# Shaping a minibinder to a mixed surface on thiol peroxidase

This site on thiol peroxidase poses a problem of mixed chemistry. Exposed leucine and aromatic side chains lie among arginines, aspartates and loop backbone, so a binder must cover nonpolar surface without stranding polar groups away from water.

Target sequence: MTNVTFKGSPVTLRGAEVNEGDLAPDFSVLANDLSEVKMSDFEGKVRLISVVPSIDTGTCDKQTRRFNEEAAELDNVQILTISNDLPFAQKRWCAAAGIDNIQVVSDHRDLSFGESYGVVIDELRLLARSVFVIDSEGVVAYKQIVPEVSEHPDYEAALKHAKSLI

Starting 72-residue minibinder: GTIRLIVDGVEYEVDEAYGMWAQLLGIAQEHLDEKKMKRFDELVDKLNLEFEEMSDEDMDEIRDQMIRILQS

This is the structural model for those sequences.
């Protein structure tokens, strides 16, 4: 049972539960150019999935920038930032932020990622702040759903796991 | 700011600074019939395809049109 709050108020998570040791579910999300991106596109790579409720807020901005900076030193790791923001909003943010080492994708259309990974905030229809690391075999090696949506994830733990798998 | 909406008897508070567009779309997907959803989706398409040519005022107008559809 995952208890999550948003600015101190309880929220309800919706979707299938994914645990460390499980095969990671597939998903279909949209890139900035509206093309489809699936988990299966990254078969054979370690994948770090950074999930944010809205890309243009301060914590989400810092989370995405942190992983973008670290990506330059991680060979064979695909880093995705996923949110329910519309592709236009993500594209505008990426351009302003100078993001060039990670891929920012949108789950807005049908919540394919959020429902499959159990991170939809039912009350807001936004994604709970979380990080997943998927090994090269497609197995979930690390999962953190941040208990208070406005707080930072454990960057060091996520990156340590991703580095250990390459 | 905060946008307060009642759609089909359900009350929503949407923080304009926290995923506003995604939240408005989510409310639409939960409540709108096919005809209204098509109109809403046309506004979403306009944002995705034309945002680089839009002023802040243009985007405010799209937001207002979305809200009008939700409350119609």
């Amino acid at each position: 049972m995952t208890n999550v709050t948003f600015k101190g108020s309880p929220v309800t998570l919706r979707g299938a539960e994914v645990n460390e040791g499980d095969l990671a579910p597939d998903f279909s999300v949209l890139a900035n150019d509206l093309s489809e991106v699936k988990m299966s596109d990254f078969e054979g790579k370690v994948r770090l999935i950074s999930v944010v409720p809205s890309i243009d807020t301060g914590t989400c901005d810092k989370q995405t920038r942190r992983f973008n900076e670290e990506a330059a030193e991680l060979d064979n790791v695909q880093i995705l930032t996923i949110s329910n923001d519309l592709p236009f909003a993500q594209k505008r943010w990426c351009a302003a932020a100078g993001i060039d080492n990670i891929q920012v994708v949108s789950d807005h259309r049908d919540l394919s990622f959020g429902e499959s990974y159990g991170v939809v905030i039912d009350e807001l229809r936004l994604l709970a702040r979380s990080v997943f690391v998927i090994d090269s075999e497609g197995v979930v090696a690390y999962k953190q759903i941040v208990p208070e949506v406005s707080e930072h994830p454990d960057y060091e733990a996520a990156l340590k796991h991703a580095k250990s798998l390459i | 700011g905060t946008i307060r909406l009642i759609v089909d008897g359900v009350e929503y508070e949407v923080d304009e600074a926290y995923g506003m567009w995604a939240q408005l779309l989510g409310i639409a997907q939960e409540h709108l019939d096919e005809k209204k959803m098509k109109r809403f989706d046309e506004l979403v398409d306009k944002l995705n395809l034309e945002f680089e040519e839009m002023s802040d005022e243009d985007m405010d107008e799209i937001r207002d049109q979305m809200i009008r559809i939700l409350q119609s």

All structures and binding outcomes described here are computed rather than measured. Each mutant is compared with the baseline, the best design so far, and its mutations are kept only if it replaces that baseline. Mutated positions always belong to the binder.

## A17Y/E52Q

Loop residue A17 grazes target D56 and T57, while E52 in helix 2 brushes target K91. The predicted effect of A17Y/E52Q on binding is unfavorable. Both replacements remain peripheral, and their contacts do not explain the loss.

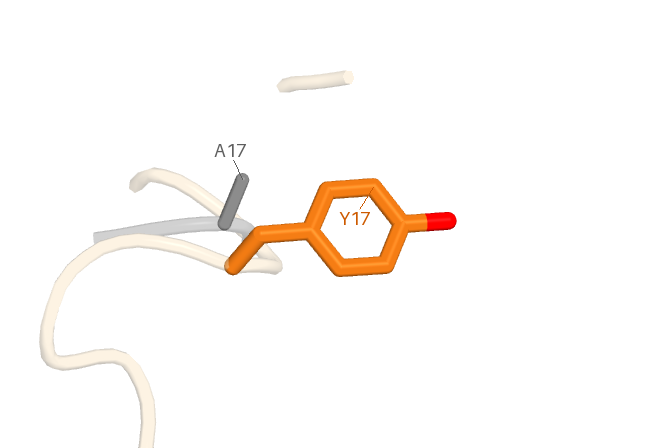
A17Y, with the old side chain gray and the new one orange; target residues, blue in close-ups, are too distant to be drawn here. Throughout, dashed lines are the polar contacts of just the one model drawn; some don't hold up in repeat predictions, and the text doesn't count them.

## G19Q/L25Q

In helix 1, the G19 backbone hydrogen-bonds to target S54, and L25 rests against target H108. Modelled binding deteriorates after G19Q/L25Q. Both glutamines keep those neighbors, but the backbone bond disappears and binder Y18 shifts toward target D56 and A89. Position 19 may have little room for a side chain.

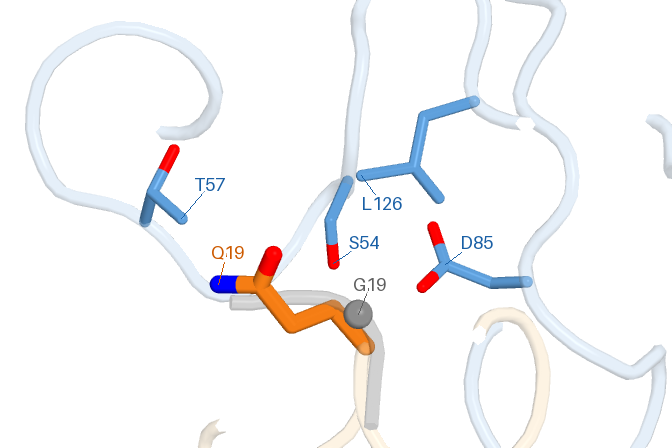
G19Q beside target S54, T57, D85 and L126.

## G19S/A22N/Q29R

Along helix 1, G19 bonds to target S54, A22 touches target N84, and Q29 hydrogen-bonds to target R125 and the R109 backbone. For G19S/A22N/Q29R, predicted binding is lower. S19 now bonds to target D56 and N22 to target R125, whose positive charge R29 also approaches. The new bonds may not repay the cost of desolvating these polar groups.

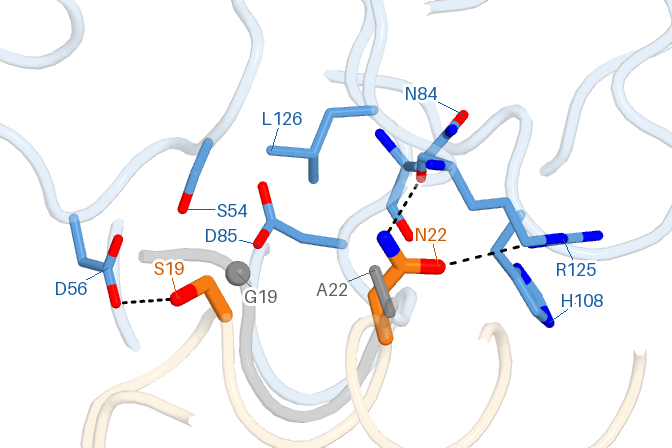
A22N and G19S near target S54, D56, N84 and R125.

## Y18Q/V44W

Loop residue Y18 lies against target F6, P53, S54, T57 and L126, and V44 in helix 2 meets target L86. Predicted affinity is sharply down for Y18Q/V44W. No reliable arrangement of the complex emerges, so lost aromatic packing and crowding by tryptophan remain conjectures.

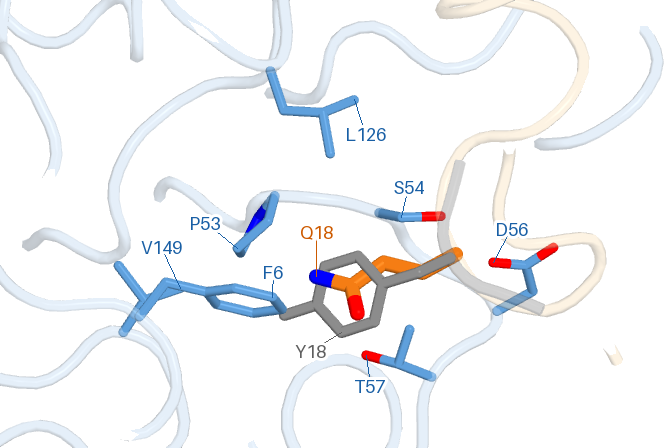
Y18Q with target F6, P53, S54, T57 and L126.

## N48L/F51Y

In helix 2, N48 contacts target L34 and P87 and hydrogen-bonds to the F88 backbone, while F51 covers target F88, K91 and R92. The computed effect of N48L/F51Y is unfavorable. Leucine preserves the packing but cannot make the bond, and tyrosine loses target K91. Either loss could contribute.

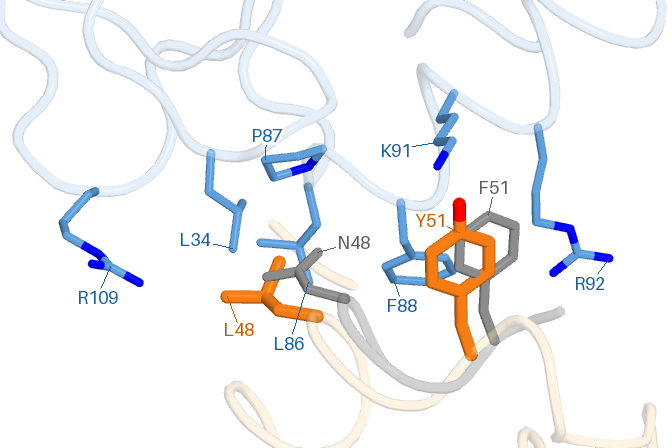
N48L and F51Y beside target L34, P87, F88, K91 and R92.

## L25A/V44N

L25 and V44 present nonpolar surfaces to target H108 and L86, respectively. After L25A/V44N, predicted binding deteriorates greatly. A25 no longer reaches target H108, although N44 bonds to it and stays against L86. One hydrogen bond probably cannot replace the hydrophobic cover removed.

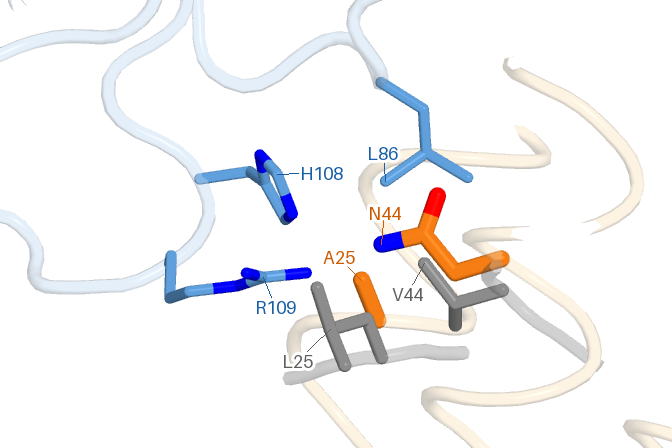
V44N and L25A near target L86, H108 and R109.

## Q29R/N48D/F51H

Q29 bonds to target R109 and R125, while N48 and F51 engage the surface around target F88. For Q29R/N48D/F51H, modelled binding is lower. R29 bonds to the backbone of target H108 and R109, and D48 keeps the asparagine's contacts, but H51 touches only target F88. The smaller, more polar ring may cover this helix less well.

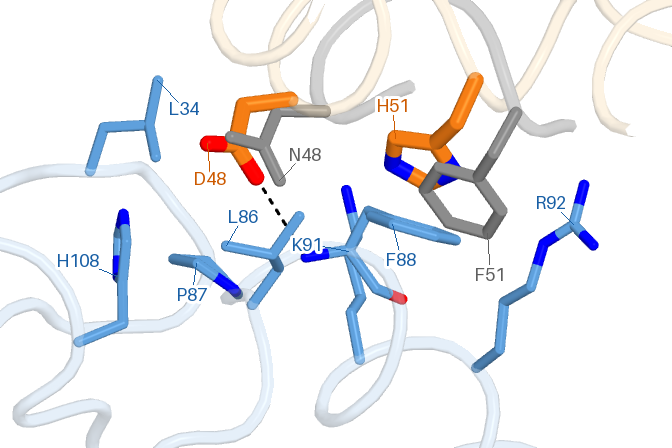
N48D and F51H with target P87, F88, K91 and R92.

## D15E/A22L

D15 in strand 2 forms a salt bridge with target K7, and A22 sits against target N84. Computed affinity falls steeply with D15E/A22L. The bridge is lost, while L22 spreads across target S54, N84, D85 and L126, and binder D45 pairs with target R109. Despite the added contacts, leucine may wedge helix 1 out of position.

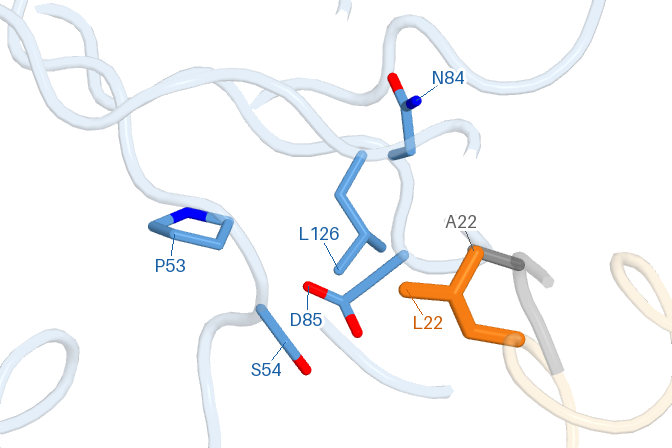
A22L among target P53, S54, N84, D85 and L126.

## W21L/Q29W/E52W

W21 in helix 1 covers target L86 and F88, Q29 bonds to target R109 and R125, and E52 skims target K91. The predicted effect of W21L/Q29W/E52W is strongly unfavorable. The binder cannot be placed with confidence. Removing the ring at 21 or adding one at the polar site around 29 could be responsible, but neither is isolated.

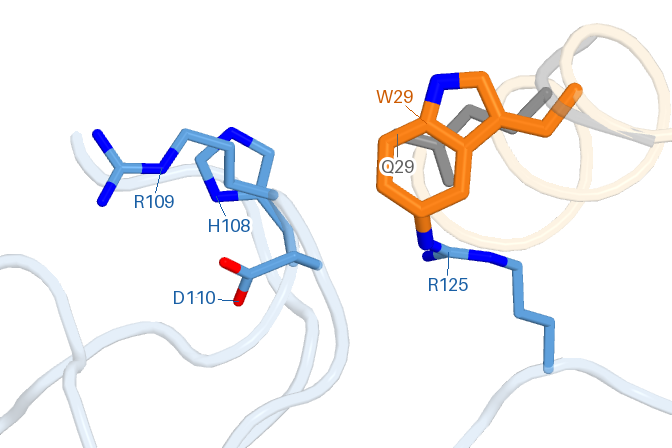
Q29W with target H108, R109, D110 and R125.

## Q29E/N48D

The amides of Q29 and N48 bond to the target backbone at R109 and F88, respectively. Modelled binding deteriorates severely after Q29E/N48D. E29 forms a salt bridge with target R125 but loses the backbone bond, whereas D48 retains its contacts. Position 29 may need a hydrogen-bond donor, which a carboxylate lacks.

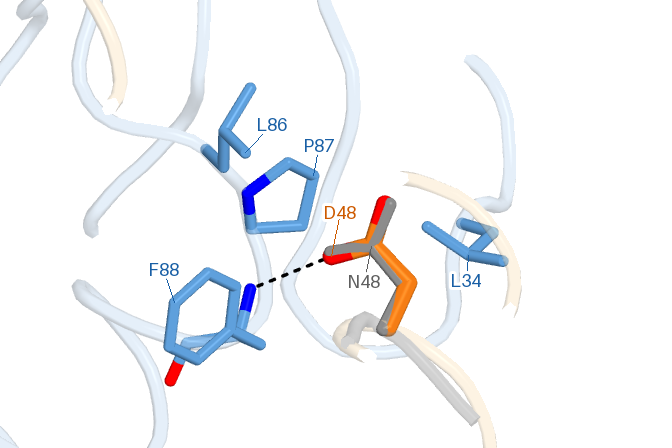
N48D beside target L34, L86, P87 and F88.

## A17G/Q29R

A17 only grazes target D56 and T57, and Q29 links target R109 and R125. For A17G/Q29R, predicted binding is higher, and this mutant becomes the baseline. R29 lies along target R109 and bonds to the backbone there and at H108, while binder Y12 and I27 reach target R125. Arginine's reach and glycine's flexibility may both help. Q29R also appeared in earlier losing mutants, so its companions evidently matter.

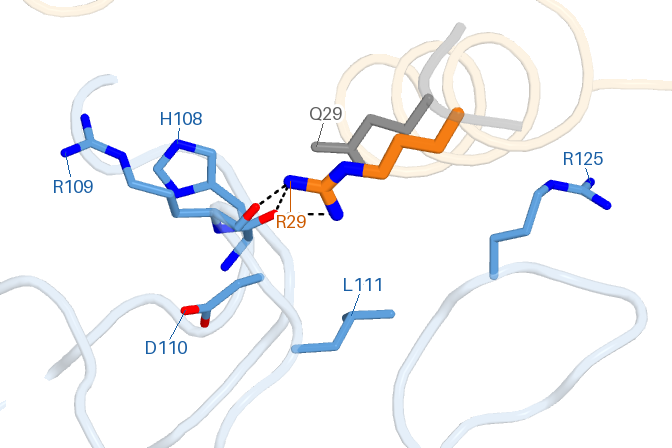
Q29R near target H108, R109, D110 and R125.

## Y12Q/L47M/F51Q

Y12 in strand 2 now touches target R125, while L47 and F51 in helix 2 share target F88. Predicted affinity is down for Y12Q/L47M/F51Q. Q12 bonds to target R125 and M47 keeps its contact, but Q51 loses target K91 and binder N48 loses its backbone bond. Removing the phenyl ring may loosen this whole patch.

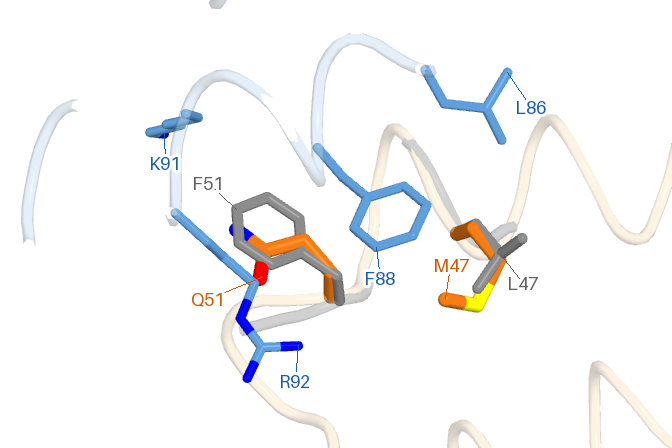
F51Q and L47M with target L86, F88, K91 and R92.

## N48D/F51Y

N48 holds the backbone of target F88, and F51 spans target F88, K91 and R92. The modelled effect of N48D/F51Y is unfavorable. Both replacements keep these contacts, which therefore offer no explanation. Partly burying a carboxylate or hydroxyl may carry a cost.

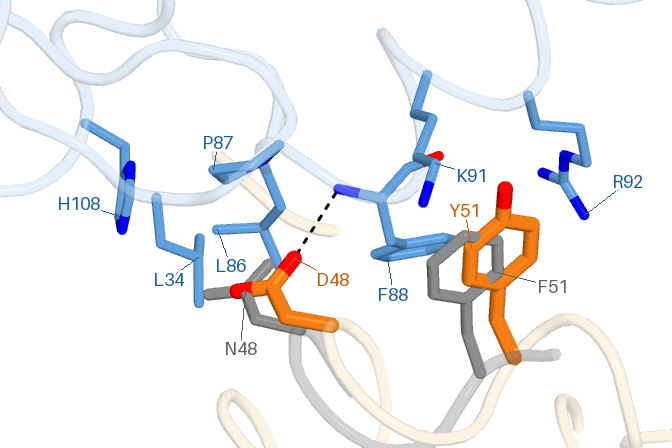
N48D and F51Y near target L34, P87, F88, K91 and R92.

## R4K/Q23R/L49E

R4 in strand 1 has no lasting target contact. Q23 in helix 1 touches target L124 and L126 and bonds to R125, and L49 in helix 2 meets target L34. Predicted binding improves after R4K/Q23R/L49E, and all three mutations enter the baseline. K4 stays clear, R23 keeps the packing without the bond, and E49 largely withdraws. Binder G19 gains a backbone bond to target D56, while R29 loses its bond to target H108. These mixed changes identify no single cause.

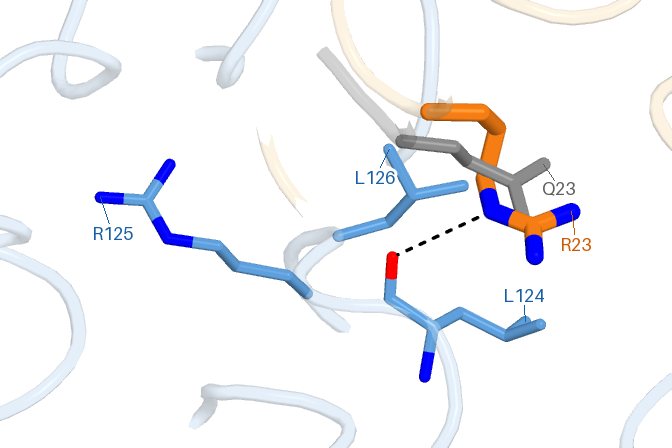
Q23R beside target L124, R125 and L126.

## Y18T/N48D

Y18 occupies the patch around target F6, P53 and L126, and N48 bonds to target F88. For Y18T/N48D, computed binding is lower. T18 instead bonds to target D56 and touches A89, D48 keeps its contacts, and binder R29 loses its bond to target R109. Threonine probably buries less surface than the ring did.

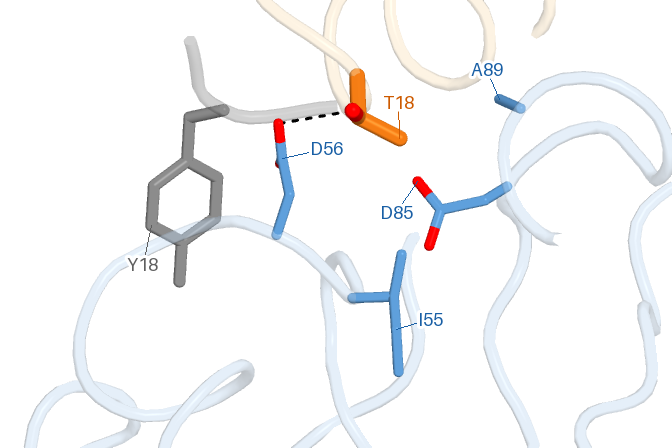
Y18T, with the old binder laid onto the new pose, near target I55, D56, D85 and A89.

## R29Q/L47A

R29 bonds to the backbone of target R109, close to the like charge of R125, and L47 touches target F88. Predicted affinity drops with R29Q/L47A. Q29 bonds to both target arginines and A47 still meets target F88, but binder G19 loses its bond to target D56. Thinner packing at 47 may outweigh any relief of repulsion.

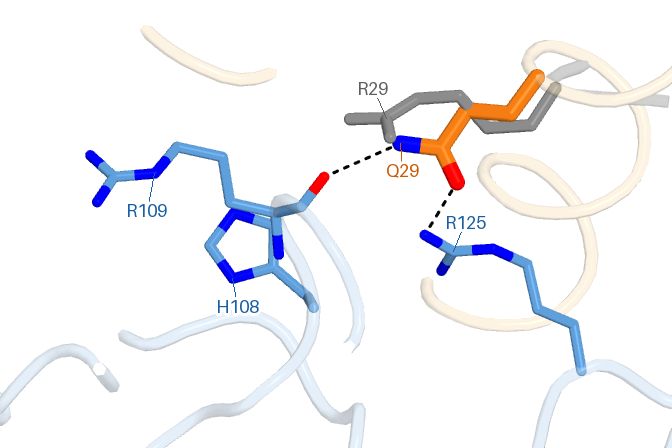
R29Q with target H108, R109 and R125.

## Y18R/R29E

Y18 covers the largely nonpolar patch around target P53, and R29 holds the backbone of target R109. The predicted effect of Y18R/R29E is very unfavorable. R18 contacts only target D56, and E29 scarcely reaches target R125. Neither forms a salt bridge, so opposite charges apparently fail to replace the lost packing and backbone bonds.

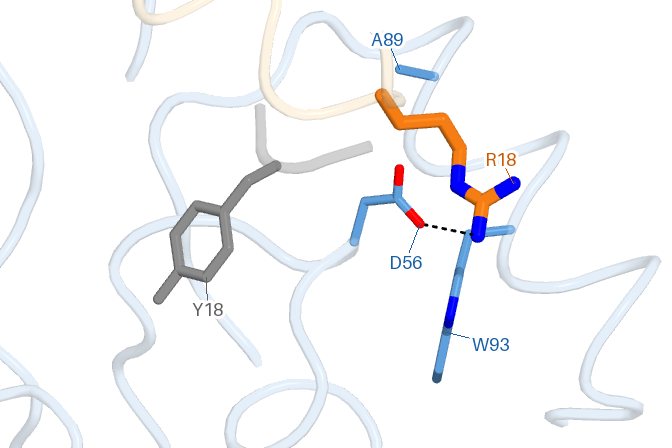
Y18R, with the old binder laid onto the new pose, near target D56, A89 and W93.

## R23V/M59I

R23 rests on target L124 and L126, and M59 in helix 3 on target F88 and R92. Modelled binding improves after R23V/M59I, and both mutations are kept. V23 has no persistent contact, and I59 merely brushes target R92. Binder Y18 leaves target F6, P53 and S54 for D56 and A89. A similar shift occurred in losing mutants, so the contacts alone do not explain the gain.

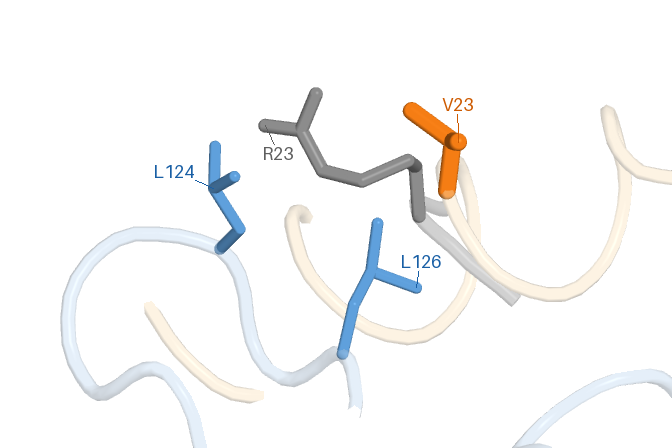
R23V beside target L124 and L126.

## The combined design: R4K/A17G/Q23V/Q29R/L49E/M59I

The best design overall is: GTIKLIVDGVEYEVDEGYGMWAVLLGIAREHLDEKKMKRFDELVDKLNEEFEEMSDEDIDEIRDQMIRILQS

Its predicted binding is far better than that of the starting design, and its interface is modelled with confidence. Binder Y18 lies against target D56, A89, R92 and W93, and binder L25 and R29 both touch target R125. Salt bridges join binder E52 to target K91 and binder D56 to target R92.

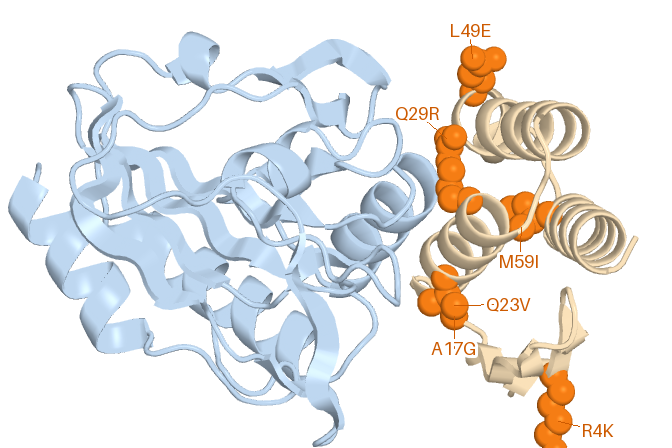
The final complex, with the target pale blue, the binder pale orange and side chains that differ from the start as orange spheres.

## What the predictions favor

Because mutations always came in groups, preferences at single positions are inferences. The predictions favor a hydrophobic core of binder W21, V44, L47 and F51 over target L86 and F88, with binder L25 against target H108. Beside it, they favor a neutral asparagine at binder position 48 bonding to the target backbone.

Elsewhere on the binder, they favor tyrosine at 18, small residues at 19 and 22, and a long hydrogen-bond donor at 29, particularly arginine together with glycine at 17. Position 23 need not touch the target. The changes to avoid are removing the aromatic rings, shrinking the leucines at 25 and 47, enlarging 19 or 22, adding polarity at 51, and placing acids at 29 or 48, despite the target's nearby positive charges.